User: The target is a bacterial RidA family protein.

Target sequence: MRKAVFTDGASKGDGPYSQGVISGGFVFVSGQGPLDPKTGEILGETIEEQAKLTMDNIKGIVEAAGSSMDDVVKITVYLERMSDFAAFNRVYKTYFDEPFPARTCVQAGLDDILVEIDAVAKIPDEA

Starting antibody Fv, with heavy (HC) and light (LC) chains each numbered sequentially: VH: EVTLKESGPALVKPTQTLTLTCTFSGFSLTGPRSMVGWIRQPPGKALEWLANINGFDDKSYNPSLKNRLTISKDTSKNQVVLTMTNMDPVDTATYYCARLSPGTVRVWGQGTMVTVSS VL: DIQMTQSPSSLSASVGDRVTITCLASEDIKGSLAWYQQKPGKAPKLLIYAAGYLRSGVPSRFSGSGSGTDYTLTISSLQPEDFATYYCQQLKKLPLTFGGGTKVEIK

A model of the two together, with the target as the first chain:
Amino acid sequence: MRKAVFTDGASKGDGPYSQGVISGGFVFVSGQGPLDPKTGEILGETIEEQAKLTMDNIKGIVEAAGSSMDDVVKITVYLERMSDFAAFNRVYKTYFDEPFPARTCVQAGLDDILVEIDAVAKIPDEA
Amino acid sequence: EVTLKESGPALVKPTQTLTLTCTFSGFSLTGPRSMVGWIRQPPGKALEWLANINGFDDKSYNPSLKNRLTISKDTSKNQVVLTMTNMDPVDTATYYCARLSPGTVRVWGQGTMVTVSS
Amino acid sequence: DIQMTQSPSSLSASVGDRVTITCLASEDIKGSLAWYQQKPGKAPKLLIYAAGYLRSGVPSRFSGSGSGTDYTLTISSLQPEDFATYYCQQLKKLPLTFGGGTKVEIK
């Protein structure tokens, strides 16, 4: 049985999906973009700015589920342009310590944004 | 670089239909968040939003002008077309084509002045 | 429709002055507000989006703040090139609506 995650601290969906769902001790975070949690507007004009805002949205949902960025196990990254890969990585790596999460990073057509990211995180068991 | 350029008549007689074309470059109008819209400004007055169209062909119109406006796009030509029927001297204004994302006007065209007089 | 009331309608200030322009929405717009600068004979240009985010290339003397119904554009130290008319715009719901404008004149 899946349980929805919702927070005002991350961008809200406008379609038939939750910000995240909890099942089996994991939170599965829907694809996030560089969207303002309050207004839904695209924030940031460079890949660096948009990556930061996108990762902050991921972080907000992960934390609302009772997890942390340290508990993220899988990241999928979609880039509008693969030429942004190095600049994206510079921002991305600031969110994690080693060992890094498993990751896929591919190019995909995105609607007016430079980056979209989904994530899976382990929810720590209670003592 | 994103650019938008308006073209159409500078002078229109009352009751005629105005047709304005926006030719844009530097972006693709393919998804729901990409929008092109029209905004006008009468001389010395405030801005008034007219219409939007997105990449999925979703259209929105100012309700005060809804029966007079039609917006369409031709993505193969990178063009958006606005028609406004039954023109009146009060419709004299500079008409701007604009890139919106989602509703914030990110880039404005240079504008085209349309005068409505007999 | 959401009405945007902008004040003052005009002001005069000296170079170096701090200038504040206010925009009031008729209902809560939750930060869905943009600010534009328009110089005579030119198209407007975006200064501030999402109430407080500065457009790339806009000088840092411009800032936006506010929440709910009350929003403010501040120019911390007015420069000669800031002579223009400023407009706010809400994008919370359709129709998109603009404030009446504030003309800023340099003394």

All structures and outcomes here are computed predictions, with no experimental confirmation. What does HC P32S with LC G31L do?

Model: Predicted binding is about the same, so the starting design remains the reference. HC P32 rests against target D111, whereas serine hydrogen-bonds to it through backbone and side chain. LC L31 reaches target K38, and HC R106 gains a salt bridge to target E41. However, LC S32 eases away from target T39 and LC A50 loses its hydrogen bond to target E41, so gains and losses may cancel.

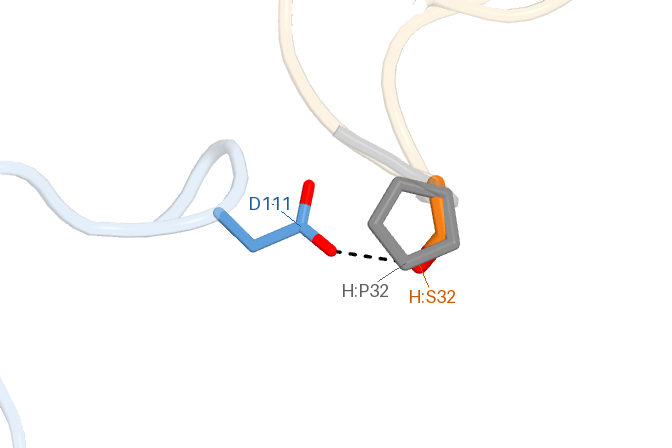
HC P32S beside target D111, with the old side chain gray, the new one orange and target residues blue. Throughout, dashed lines are the polar contacts of just the one model drawn; the description keeps to bonds found in a majority of the models.

User: What about HC S34R with LC K30D?

Model: Predicted affinity is essentially unchanged, and the reference stays. HC position 34 trades a hydrogen bond to target D111 for a salt bridge to D112, while LC D30 pairs with target K38, which the lysine only grazes. These complementary charges may be offset by losing the HC R33 salt bridge to target D111 and the LC A50 bond to target E41.

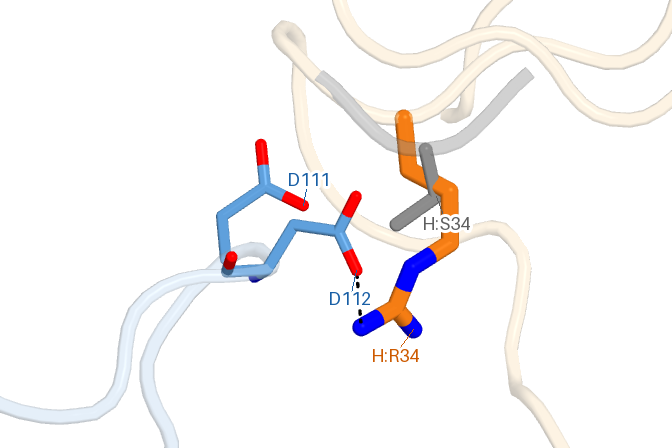
HC S34R with target D111 and D112.

User: How does LC Y53W/L91N fare?

Model: It is expected to enhance affinity and becomes the reference. LC Y53 lies against target L43, and the larger tryptophan also covers target G44 and L53. LC N91 replaces a nonpolar contact with target E41 by a hydrogen bond, plausibly a better match for a carboxylate. LC Y49 also picks up target E45. Either mutation, or both, could be responsible.

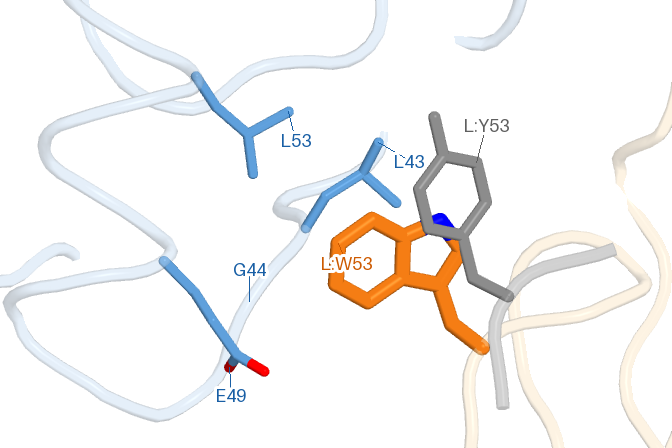
LC Y53W with target L43, G44, E49 and L53.

User: And HC S34G/R99S?

Model: This design is predicted to bind worse. HC G34 still hydrogen-bonds to target D111, using its backbone, but HC S99 loses the arginine's salt bridge to target D112 and makes no lasting contact. The missing charge pair is a likely cause, though LC Y49 and A50 also lose hydrogen bonds.

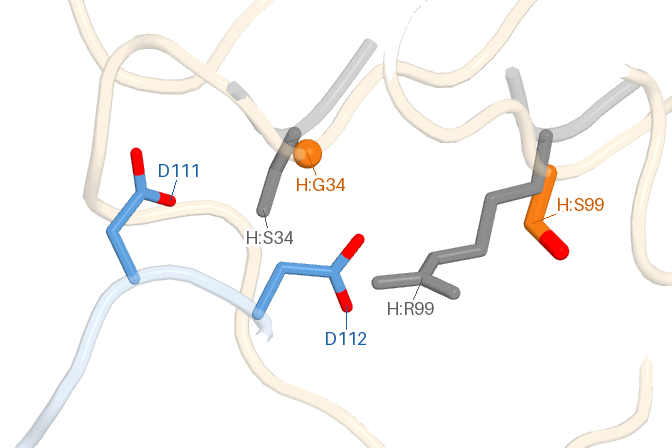
HC S34G/R99S with target D111 and D112.

User: What happens with HC P32S/S34R?

Model: Predicted affinity increases, making this the new reference. Where proline only brushes target D111, HC S32 hydrogen-bonds to it. HC R34 gives up the serine's bond to target D111 but forms a salt bridge with D112 and a hydrogen bond to the target L110 backbone. This seems to outweigh losing the HC R33 salt bridge. Both mutations appear in earlier, neutral designs, so the benefit may depend on their pairing or on the LC background.

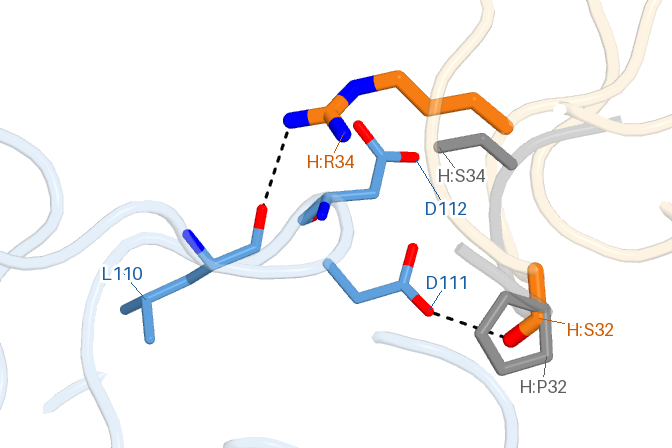
HC P32S/S34R with target L110, D111 and D112.

User: What does LC S32K/R55K give?

Model: Predicted binding is much weaker. LC S32 hardly reaches target T39, whereas lysine lies against it and hydrogen-bonds to its backbone. LC K55 keeps the arginine's salt bridge to target E45. These contacts do not explain the drop.

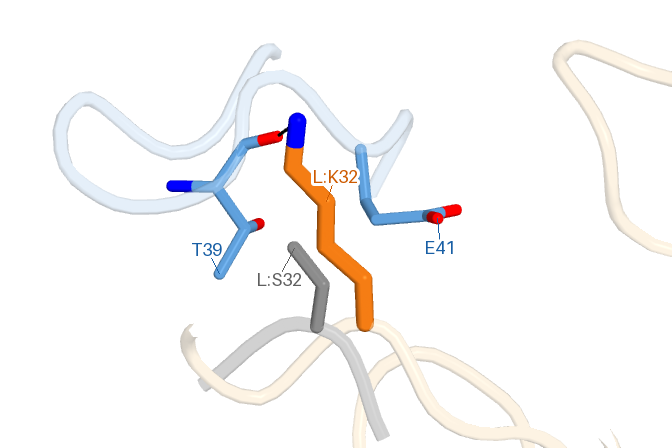
LC S32K with target T39 and E41.

User: How about LC G31L/S32K?

Model: The calculation disfavors it. The original small residues only skim target T39, while LC L31 meets target K38 and T39, and LC K32 also presses on T39. Added contact brings no benefit, perhaps because bulk or positive charge is poorly tolerated near target K38.

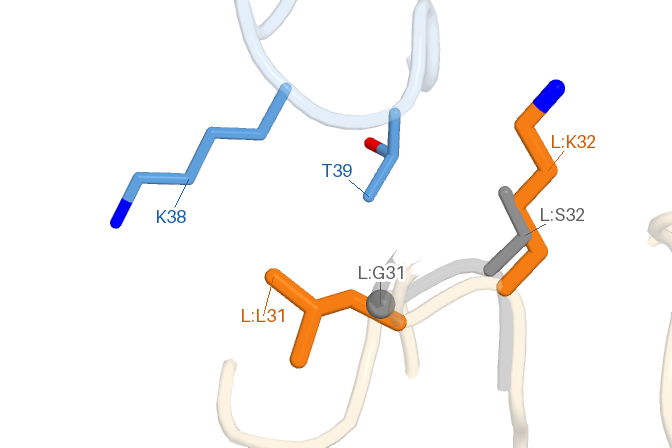
LC G31L/S32K with target K38 and T39.

User: And HC P102N with LC S32K?

Model: Predicted affinity decreases sharply. HC N102 hydrogen-bonds to target E41, where proline has no stable contact, and LC K32 engages target T39 and E41. New salt bridges appear elsewhere, but HC S32 loses its hydrogen bonds to target D111 and HC R33 leaves target I42. Disturbing that first HC loop may cost more than the additions return.

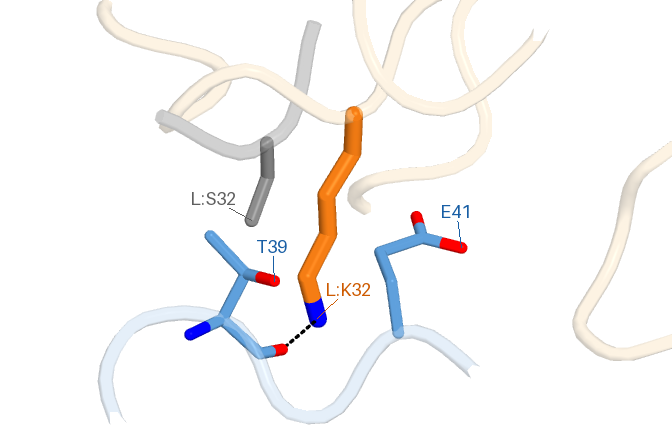
LC S32K beside target T39 and E41.

User: What if HC P102N is paired with LC G31L?

Model: This is expected to reduce affinity greatly. HC N102 now rests against target E41, while LC L31, like the glycine, scarcely meets target T39. Again HC S32 and R33 lose some of their contacts with target D111 and I42. The recurrence suggests that the rigid HC P102 helps position neighboring loops, although no design changes it alone.

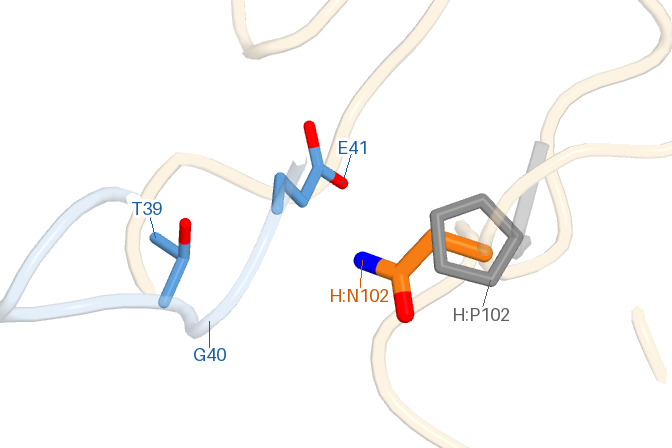
HC P102N with target T39, G40 and E41.

User: What is the effect of HC R33G with LC L54V?

Model: The design is predicted to bind far worse. HC G33 keeps a backbone hydrogen bond to target D111 but loses the arginine's packing against target I42 and D111 and its bond to the D111 backbone. LC position 54 stays at the fringe of target E45 either way, so the missing arginine is the likelier cause.

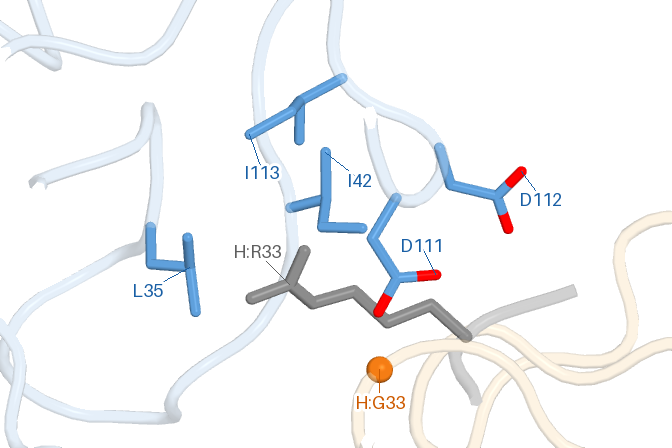
HC R33G with target L35, I42, D111, D112 and I113.

User: How does HC R106E with LC N91S compare?

Model: It is strongly disfavored by the calculation. HC R106 forms a salt bridge with target E41 and hydrogen-bonds to the I42 backbone, and glutamate does neither. Contacts also shift around target D112, which loses its salt bridge to HC R99. Since LC S91 preserves the hydrogen bond to target E41, the charge reversal beside an acidic loop probably dominates.

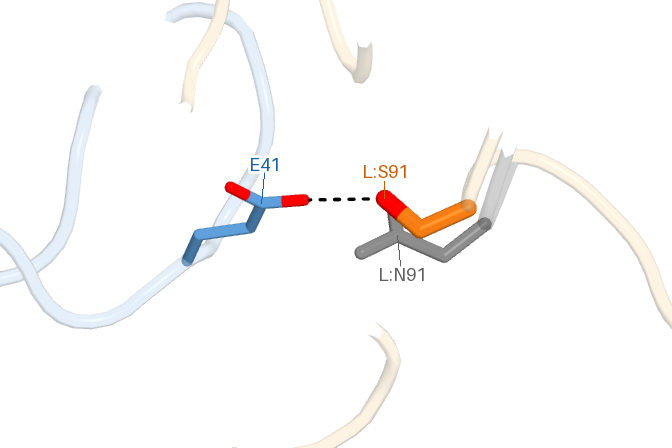
LC N91S with target E41.

User: What about HC R34K with LC S32H?

Model: Predicted binding is weaker. HC K34 still touches target D112 but lacks the salt bridge and the bond to the target L110 backbone. LC H32 adds packing and a hydrogen bond at target T39. Arginine's reach and branched hydrogen-bonding group may matter beyond its charge, though enlarging LC S32 could also contribute.

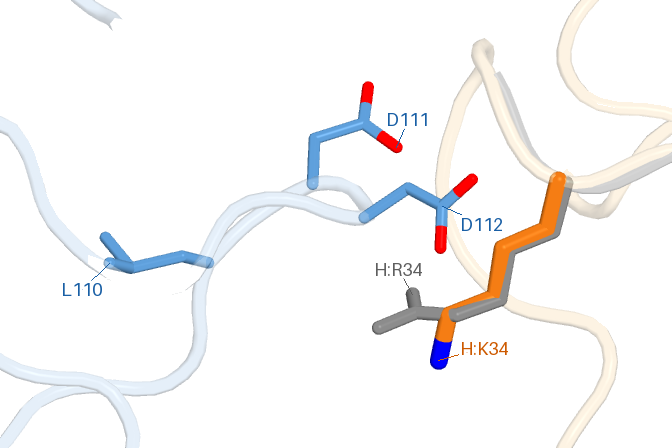
HC R34K with target L110, D111 and D112.

User: And HC R34E with LC S56Y?

Model: Predicted affinity decreases substantially. HC E34 keeps contact with target D112 and bonds to it through its own backbone, but an acid now faces an acid, which is likely repulsive. HC R99 and S101 also lose their bonds to target D112. LC Y56 forfeits the serine's backbone hydrogen bond to target E45, so both mutations may hurt.

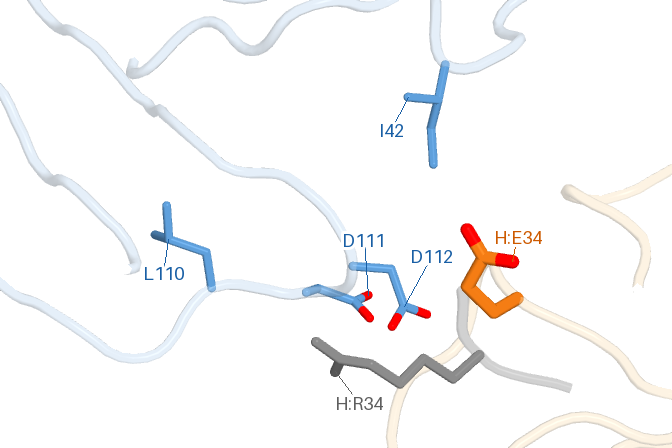
HC R34E with target I42, L110, D111 and D112.

User: What does HC R33Y/R34Q do?

Model: It is expected to reduce affinity by a large margin. HC Y33 retains the arginine's packing and adds target L35, but loses the hydrogen bond to the target D111 backbone. HC Q34 touches target D112 without the salt bridge or the bond to target L110. Extra packing apparently cannot replace charged hydrogen-bond donors here.

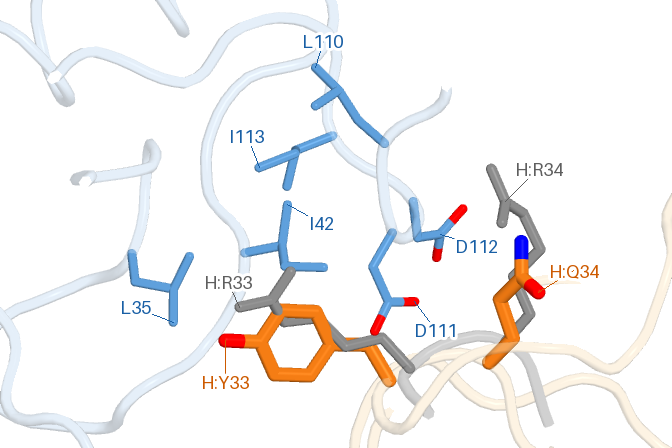
HC R33Y/R34Q with target L35, I42 and L110 through I113.

User: How does HC R33M/R99H fare?

Model: Predicted binding is far weaker. HC M33 retains only its backbone hydrogen bond to target D111, and HC H99 turns the salt bridge with target D112 into a hydrogen bond. HC S32 also loses its backbone bond to target D111. Removing positive charge beside these aspartates plausibly explains the decline.

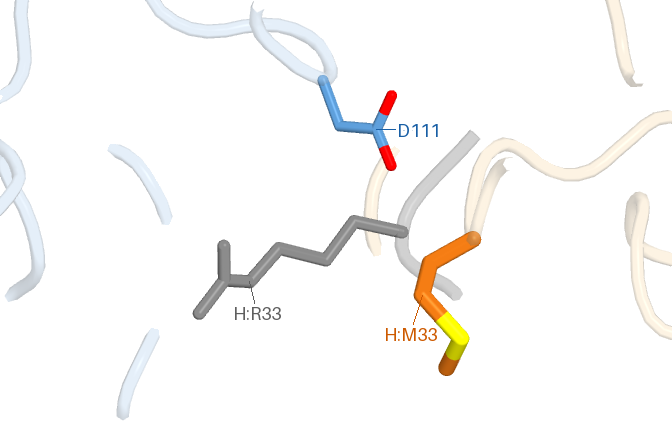
HC R33M with target D111, the old binder overlaid on the new pose.

User: Which design is best overall, and what does this target want?

Model: The best carries HC P32S/S34R and LC Y53W/L91N. It is predicted to bind far better than the start, with a confidently modelled interface.

Final sequence: VH: EVTLKESGPALVKPTQTLTLTCTFSGFSLTGSRRMVGWIRQPPGKALEWLANINGFDDKSYNPSLKNRLTISKDTSKNQVVLTMTNMDPVDTATYYCARLSPGTVRVWGQGTMVTVSS VL: DIQMTQSPSSLSASVGDRVTITCLASEDIKGSLAWYQQKPGKAPKLLIYAAGWLRSGVPSRFSGSGSGTDYTLTISSLQPEDFATYYCQQNKKLPLTFGGGTKVEIK

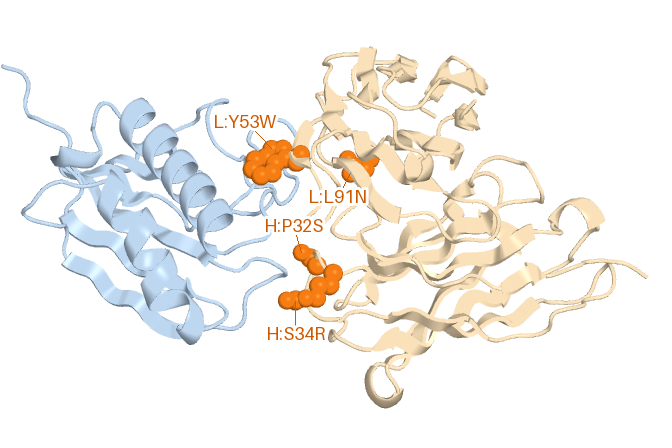
The whole final complex, with the target pale blue, the binder pale orange and side chains that differ from the start as orange spheres.

The predictions favor arginines and hydrogen-bond donors facing the target's acidic loops. Target L110, D111 and D112 are met by arginines at HC 33, 34 and 99, supported by serines at HC 32 and 101. Target E41 is served by HC R106 and the polar HC T104 and LC N91, and target E45 by LC R55 and the LC S56 backbone. Aromatic LC Y49 and W53 cover target L43, with tryptophan extending to target L53.

The calculation disfavors designs that replace those arginines, whether with acids, neutral residues or even lysine. It also argues for keeping HC P102 and leaving LC 31, 32 and 56 small, since larger side chains there bring no predicted gain. Because the mutations come in pairs, each single-position preference remains an inference.